Client: My target is eukaryotic translation initiation factor 5A: MADDDFTVAESGASSTFPMQCSALRKNGYVMLKGRPCKIVDMSTSKTGKHGHAKVHLVGLDIFTQKKYEDICPSTHNMNVPNVTRKDYQVIDVSDGYIGLLDDSGETREDLKVPDGDLGKEIEKKFSNGEQFVVTVMKALDEEHVVGTKVLT

The starting design is a 94-residue minibinder: MTLEEQFEIVDEIWMEADPDDVEYINMAQFIAALLKAMIQAEENNGENYFEYVVKEEGLKPEEIKENFEFMKEFLEEYGVYDVLEFLEEFLYNQ

Computed backbone of the complex, before any changes:
């Protein structure tokens, strides 16, 4: 029974997999400075005829949108986070939390209204009686609402 | 089809994918990483680099199994059978 209770603190490695740096592509995911990032720019350089290739990576944190950069020898491994995305219909907003309904009919109430403009948008849409969906992303031990969609 | 040919197929599919399709991109990255590890293992006299990485880096079958049905559909559609065979062995013959 305790082995069924998966906790985030056991190992960060269990939520990532290694990938050779040369196989990374724009729009893929990579851990940069301990953060799960989407690669938005990359370039490769080679020093001289016999120099080893190096990859310059620029990524945006998938939750905060902060920019991170790193340089990696092309033959070295980088960690790629397991990233999931799930859409939920919003059924409640109260006390700083969002009531969410999935397509199987199960509910959850454990996610907070995000800070800033997104959170204000969610509260406004709910108070106006709009039917809408939020996108929730999960990586490592983090799970947050990252966007809204129109329910069609 | 060779491991390199399978990698090229996955690489092309990834580059043509909708960049906002998070689960598809993440799946393609995982499959590409497996193919690279298998290619490296063949270059090192058949040593299975991915099994080493899985065991030493703590990749858990439970996390892979959760996404396997979606991966299986992709692997069968595009003929990436070396990965399919490896995952079936890794997940169900432990």
């Amino acid at each position: 029974m305790a082995d069924d209770d998966f906790t985030v603190a056991e190992s960060g490695a269990s939520s990532t997999f290694p990938m050779q740096c040369s196989a990374l592509r724009k729009n893929g995911y990579v851990m940069l400075k301990g953060r799960p990032c989407k690669i938005v720019d990359m370039s490769t350089s080679k020093t001289g005829k016999h120099g080893h290739a190096k990859v310059h990576l620029v990524g945006l944190d998938i939750f905060t949108q902060k920019k991170y950069e790193d340089i990696c020898p092309s033959t070295h491994n980088m960690n790629v986070p397991n990233v999931t995305r799930k859409d939920y219909q919003v059924i409640d907003v109260s006390d700083g939390y969002i009531g969410l309904l999935d397509d199987s009919g199960e509910t959850r109430e454990d996610l907070k209204v995000p800070d800033g403009d997104l959170g204000k948008e969610i509260e406004k849409k709910f108070s106006n009686g709009e039917q809408f969906v939020v996108t929730v992303m999960k990586a490592l031990d983090e799970e947050h609402v990252v966007g809204t969609k129109v329910l069609t | 089809m060779t491991l390199e040919e399978q990698f090229e197929i996955v690489d092309e599919i990834w580059m043509e994918a909708d960049p906002d399709d998070v689960e598809y991109i993440n799946m393609a990255q995982f499959i590409a990483a497996l193919l690279k590890a298998m290619i490296q293992a063949e270059e090192n006299n058949g040593e299975n680099y991915f099994e080493y990485v899985v065991k030493e880096e703590g990749l858990k079958p439970e996390e892979i199994k959760e996404n396997f049905e979606f991966m299986k559909e992709f692997l069968e559609e595009y003929g990436v059978y070396d990965v399919l065979e490896f995952l079936e062995e890794f997940l169900y013959n432990q």

Where do they meet?

Consultant: The structures and binding effects here are all predicted; none is measured. The binder's second helix lies across target strands bearing Phe17, Met19 and Tyr29, and reaches the target backbone at Pro81 and Val83. Its first helix and the following loop meet target Ala23, Arg25, Asn27 and Lys38.

Client: The first trial combines P19V and E23G. Binder Pro19, in that loop, rests on target Asn27 and makes a backbone hydrogen bond to target Lys38, while Glu23 in helix 2 grazes target Arg85. Is predicted binding unaffected?

Consultant: No, it drops sharply, and the binder has no reliable placement. Losing a rigid proline and putting glycine in a helix may both loosen this corner. The starting design remains the current lead.

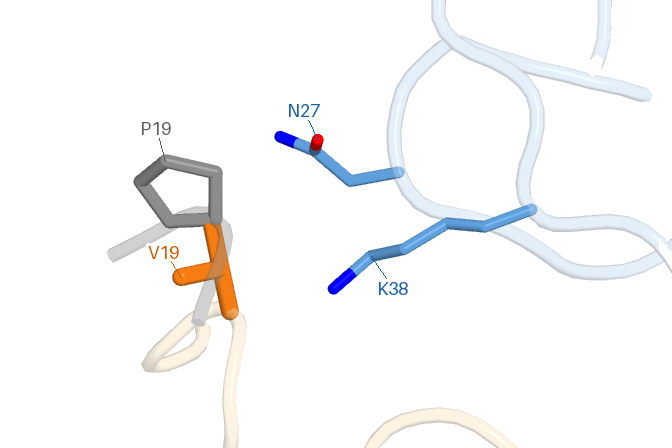
P19V beside target Asn27 and Lys38, with the old side chain gray, the new one orange and target residues blue. In every panel, a dashed line is a polar contact in that particular model; a bond that most other predictions lack is treated as absent in the text.

Client: Would I regret ordering A33M with G58N? Binder Ala33 in helix 2 sits against target Phe17 and Met19; loop residue Gly58 has no lasting contact.

Consultant: Probably; predicted binding is much worse, with no dependable pose. Methionine may be too large for the space alanine fills, though the loop mutation could contribute.

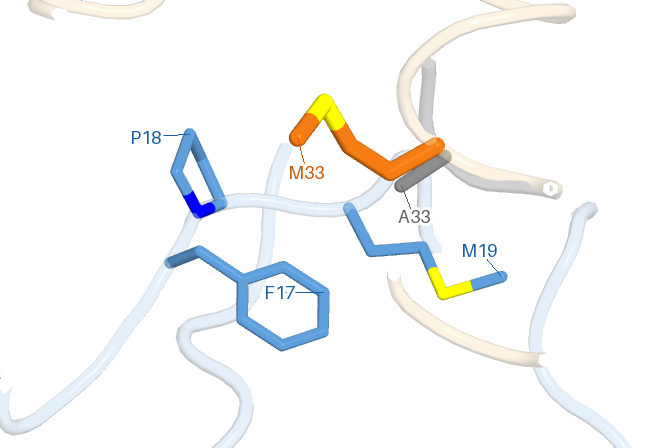
A33M with target Phe17, Pro18 and Met19.

Client: Binder Asp20, in the loop, forms a salt bridge with target Lys38, and Glu57 in helix 3 has no regular partner. Do D20E and E57L reduce predicted affinity?

Consultant: No, it stays about level, so neither is kept. Binder Glu20 loses the bridge and only brushes target Arg85, while Leu57 meets target Pro18 and binder Glu56 hydrogen-bonds to target Asn77. The gains may offset the loss.

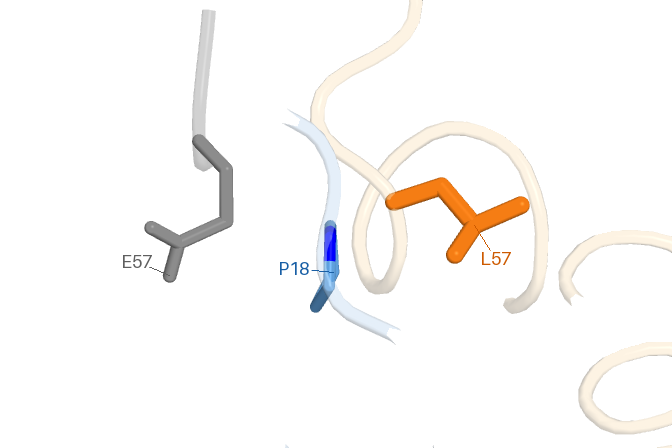
E57L near target Pro18, with the earlier binder overlaid on the variant's pose.

Client: In helix 2, Phe30 and Ala33 both touch target Phe17, and Ala33 also meets target Met19. Is the F30I, A33F variant predicted to bind more tightly than the current lead?

Consultant: No, less tightly, and its position is uncertain. Moving the aromatic ring one helical turn probably spoils the fit around target Phe17.

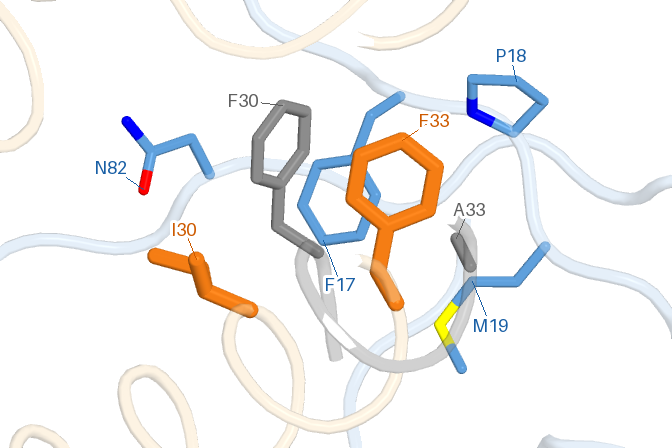
A33F and F30I with target Phe17, Pro18, Met19 and Asn82.

Client: True or false: F30I with E57R strengthens modelled binding. Again, binder Phe30 leans on target Phe17, and binder Glu57 has no steady contact.

Consultant: False; it becomes far weaker, and no clear pose emerges. Both variants containing F30I lose ground, which suggests the ring matters, but neither tests it alone.

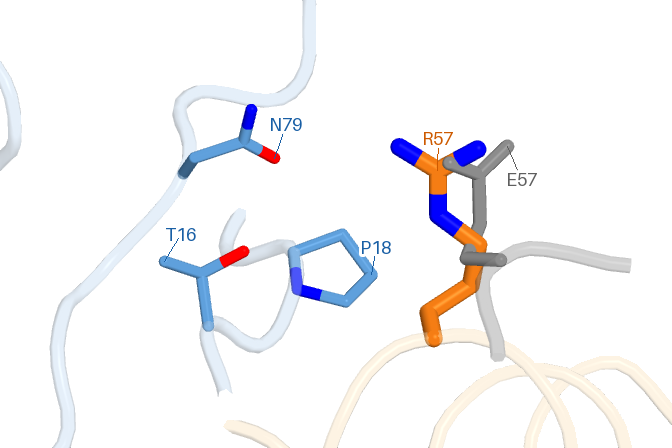
E57R with target Thr16, Pro18 and Asn79.

Client: Binder Val22, early in helix 2, nestles among target Tyr29, Val83, Arg85 and Met137. Glu63 in helix 4 skims target Ser14, Ser15 and Asn82. Would V22D with E63N leave binding unaffected?

Consultant: No, predicted binding falls steeply, leaving no trustworthy placement. The likelier cause is aspartate, since burying a charge in a largely nonpolar pocket is costly.

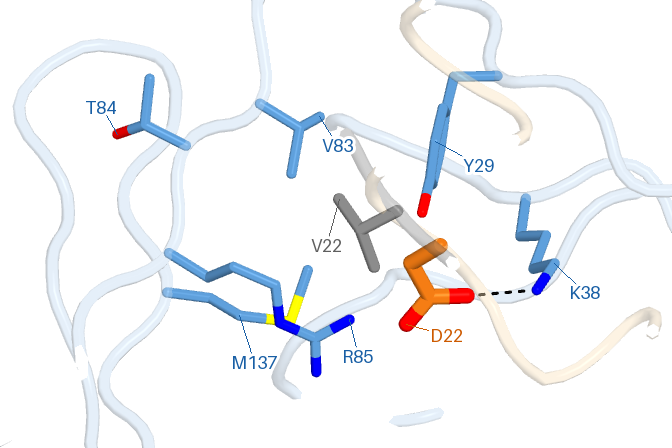
V22D among target Tyr29, Val83, Arg85 and Met137.

Client: Would I regret D11S with K60Y? Asp11 in helix 1 makes a salt bridge to target Arg25, and the binder's loop residue Lys60 grazes target Glu10 and Ser14.

Consultant: No, predicted binding improves, and this becomes the current lead. Ser11 only brushes target Arg25, as Tyr60 does target Ala13. Elsewhere, binder Phe7 settles against target Arg25, and binder Trp14 and Ala17 gain backbone hydrogen bonds to target Asn27. Binder Pro19 loses its contacts, and Trp14 leaves target Leu24. Helix 1 may be seating better, though neither mutation can take sole credit.

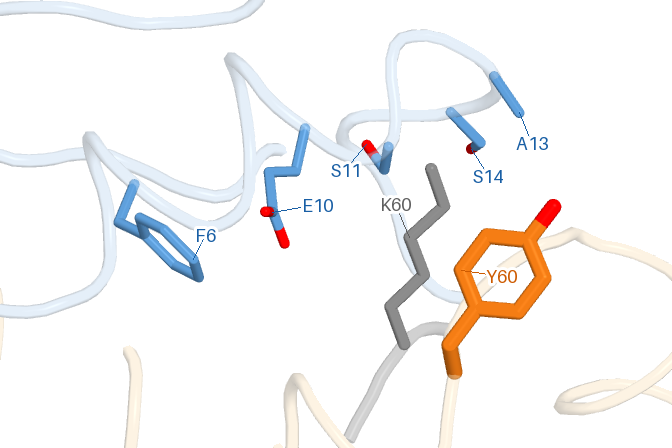
K60Y with target Glu10, Ala13 and Ser14.

Client: On that new lead, do A32E and F50V reduce affinity? Ala32 in helix 2 lightly touches target Met19; Phe50 in helix 3 has no consistent target contact.

Consultant: Yes, computed affinity falls greatly, without a reliable pose. Glutamate may be unwelcome beside the nonpolar methionine, or shrinking Phe50 may undermine the binder's own fold.

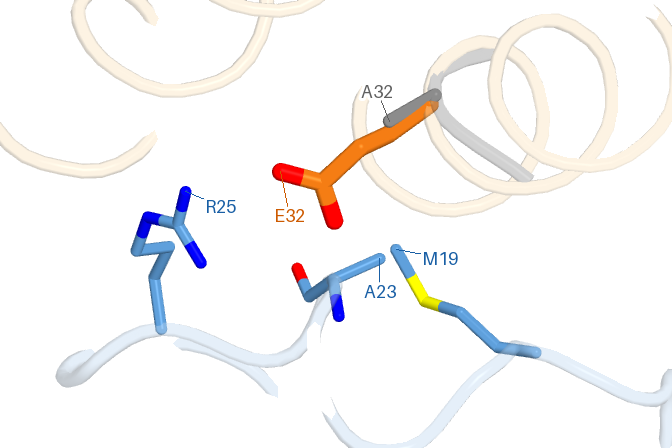
A32E overlaid on the earlier pose, near target Met19, Ala23 and Arg25.

Client: Binder Glu23 now touches target Thr84 and hydrogen-bonds to the backbone of target Arg85. Binder Asn26 bonds to the target backbone at Pro81 and Val83 and rests on Asn82 between them. Does the E23Q, N26L variant bind more tightly?

Consultant: No, far less tightly in the prediction, with no settled placement. Leucine's side chain cannot make asparagine's hydrogen bonds, a plausible cause, although E23Q may share the blame.

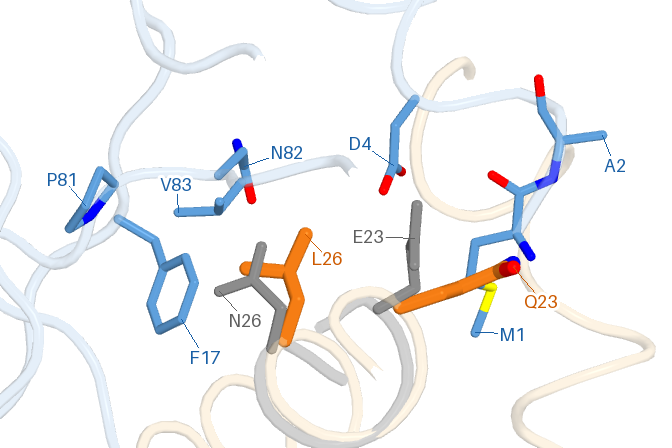
N26L and E23Q overlaid on the earlier pose, near target Pro81, Asn82 and Val83.

Client: True or false: I25F with A32M strengthens binding. In helix 2, Ile25 lies against target Asn27 and Tyr29, and Ala32 just reaches target Met19.

Consultant: False; expected binding is much weaker, and the pose is unresolved. Both side chains grow, so they may hold the helix off the target's surface.

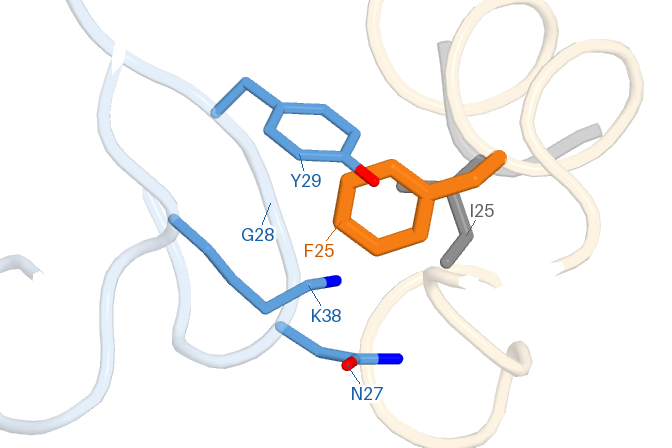
I25F overlaid on the earlier pose, near target Asn27, Gly28 and Tyr29.

Client: Trp14 in helix 1 touches target Met19, Arg25 and Asn27, with a backbone bond to the last. Lys36 in helix 2 meets target Gln20 and Ala23. Is it true that W14L with K36R leaves binding unaffected?

Consultant: No, predicted binding rises, and both join the current lead. Leu14 keeps only the backbone bond, while Arg36 retains lysine's contacts and adds a hydrogen bond to target Gln20. Binder Ser11 now rests on target Arg25 and binder Gln29 on target Val80, though Glu23 loses its packing against target Thr84. The gain could reflect arginine's bond, less bulk at position 14, or both.

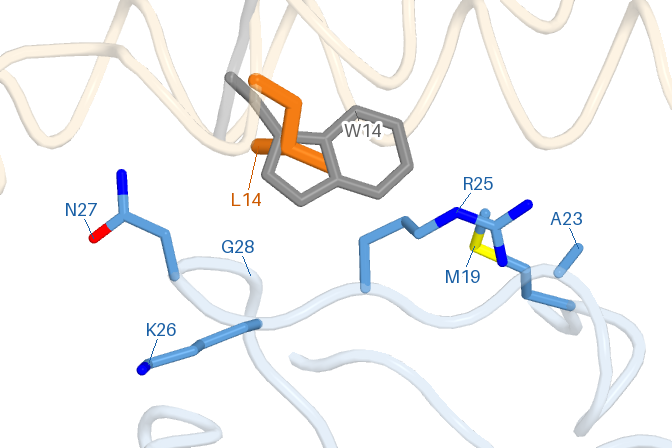
W14L with target Met19, Arg25 and Asn27.

Client: Would I regret ordering L14I with Y60K? Binder Leu14 has that backbone bond to target Asn27, and Tyr60 now has no persistent contact.

Consultant: No, modelled binding improves, making this the current lead. Ile14 keeps the bond, and the restored Lys60 grazes target Ala13. Binder Glu23 regains target Thr84 and binder Glu56 bonds to target Asn77, while binder Gln29 loses touch with target Phe17, Met19 and Val80. These mixed changes don't clearly explain the gain.

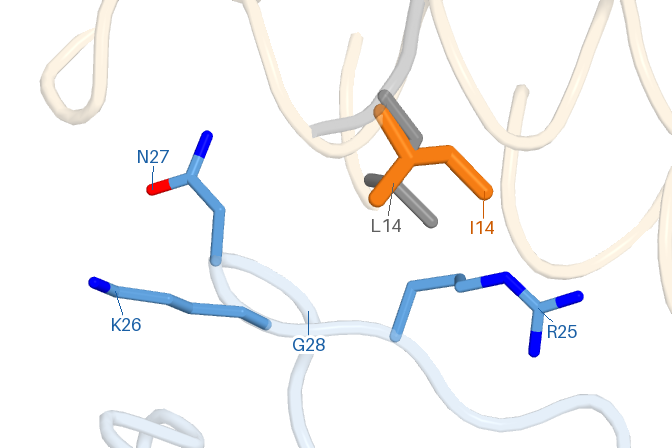
L14I with target Arg25, Lys26, Asn27 and Gly28.

Client: Do N26E and Q29I reduce affinity? Binder Asn26 still bonds to target Pro81 and Val83. Gln29, a turn along, lies on target Gly28 and Tyr29 and hydrogen-bonds to the latter's backbone.

Consultant: Yes, predicted affinity drops heavily. The binder adopts a different pose, with Glu26 against target Ser45 and bonded to the backbone of target Lys46, and Ile29 against target Ser43, Thr44, Ser45 and Lys54. Replacing both amides probably removes the anchors for the original site.

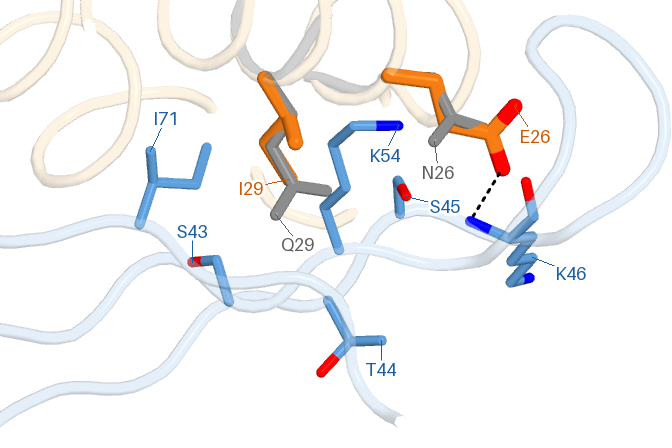
Q29I and N26E near target Ser43, Thr44, Ser45, Lys46 and Lys54, with the earlier binder overlaid on the variant's pose.

Client: Does N26D with L87F bind more tightly than the current lead? Binder Asn26 has those same bonds, and Leu87 in helix 5 has no stable target contact.

Consultant: No, it is predicted to bind far less tightly, with no convincing pose. Aspartate has asparagine's shape but cannot donate a hydrogen bond to a backbone carbonyl. Nor can leucine or glutamate, so a missing donor could explain all three results, though each comes with a second mutation.

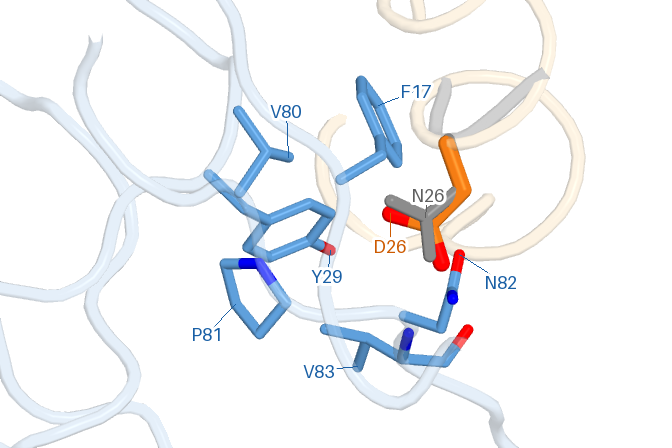
N26D overlaid on the earlier pose, near target Pro81, Asn82 and Val83.

Client: True or false: E57Q with E63F strengthens binding. In the current lead, Glu57 touches target Pro18, and Glu63 touches and hydrogen-bonds to target Ser14.

Consultant: False; computed binding is essentially unchanged, so the lead stands. Gln57 bonds to the backbone of target Pro18, Phe63 meets target Phe6 and Val8, and binder Gln29 regains target Phe17. This looks like an even trade of peripheral contacts.

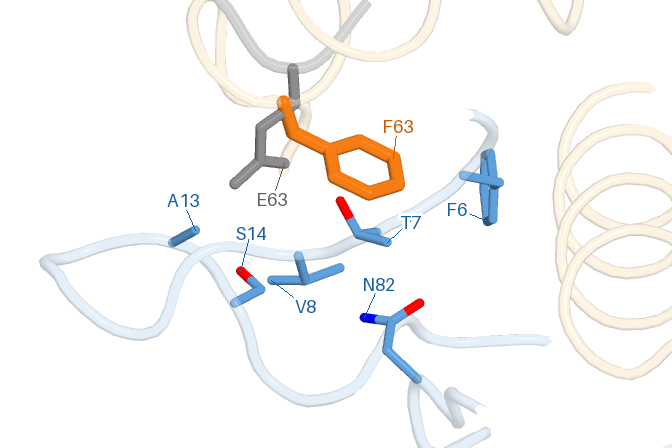
E63F with target Phe6, Val8 and Ser14.

Client: Gln40 in helix 2 just brushes target Gln20, as binder Lys60 does target Ala13. Would Q40K with K60S leave binding unaffected?

Consultant: Yes, predicted binding is about the same, and neither is carried forward. Neither new residue holds a target contact, suggesting those glancing touches contribute little.

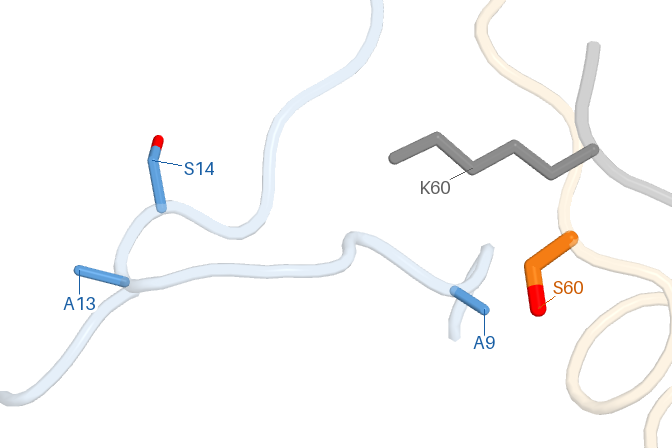
K60S with target Ala9, Ala13 and Ser14.

Client: Is V22R with R36L an order I'd regret? Binder Val22 sits among target Tyr29, Val83, Thr84 and Arg85, and binder Arg36 lies along target Gln20 and Ala23.

Consultant: Probably; modelled binding is far worse, with no secure placement. Arginine likely crowds valine's pocket and puts positive charge beside target Arg85. Losing Arg36 may add to the cost.

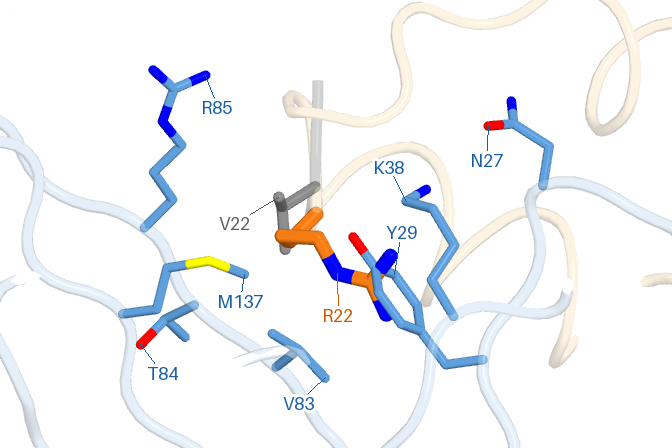
V22R overlaid on the earlier pose, near target Tyr29, Val83, Thr84 and Arg85.

Client: Do E23D and Q29L reduce affinity? Binder Glu23 rests on target Thr84, and binder Gln29 covers target Gly28 and Tyr29, bonding to the backbone there.

Consultant: Yes, by a large predicted margin, and the pose is uncertain. Leucine, like isoleucine, lacks glutamine's hydrogen-bonding amide, which may explain both losses, though shortening Glu23 could also matter.

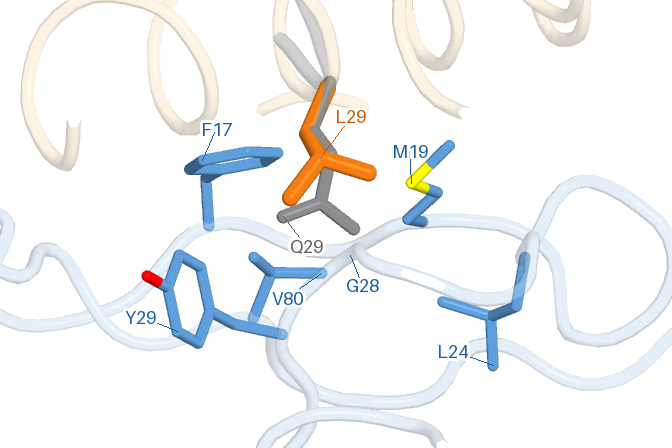
Q29L overlaid on the earlier pose, near target Phe17, Met19, Gly28 and Tyr29.

Client: Which design ranks highest overall?

Consultant: The one carrying D11S, W14I and K36R relative to the start. It is predicted to bind far better than the starting design, with a confidently modelled interface.

Its sequence is: MTLEEQFEIVSEIIMEADPDDVEYINMAQFIAALLRAMIQAEENNGENYFEYVVKEEGLKPEEIKENFEFMKEFLEEYGVYDVLEFLEEFLYNQ

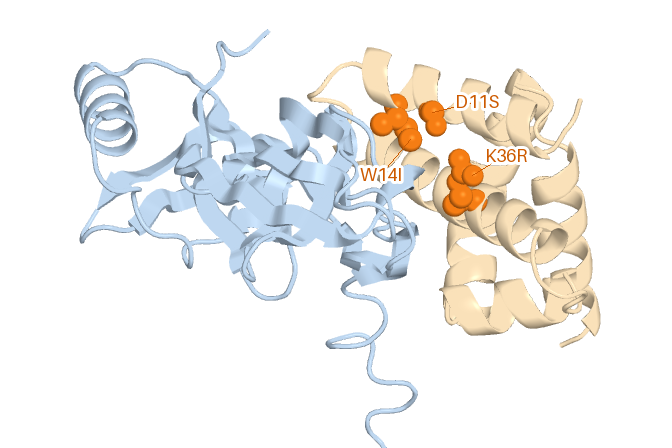
The final complex, with the target pale blue, the binder pale orange and side chains that differ from the start as orange spheres.

Client: So what does this target want from a binder?

Consultant: The predictions favor a helix that offers amides to the target's exposed backbone: Asn26 for target Pro81 and Val83, and Gln29 for target Tyr29. Around these they favor closely fitted nonpolar side chains, with Val22 and Ile25 against target Tyr29, aromatic Phe30 on target Phe17, and small Ala33 over target Phe17 and Met19.

On the flank, the favored combination has Ser11 beside target Arg25, Ile14 with a backbone bond to target Asn27, and Arg36 along target Gln20 and Ala23. Binder positions 20, 40, 57, 60 and 63 tolerate at least some substitutions.

Because the mutations come in pairs, each preference is an inference. Still, the predictions argue against charge at binder position 22, extra bulk at 25, 32 or 33, losing the ring at 30, and replacing the amides at 26 and 29.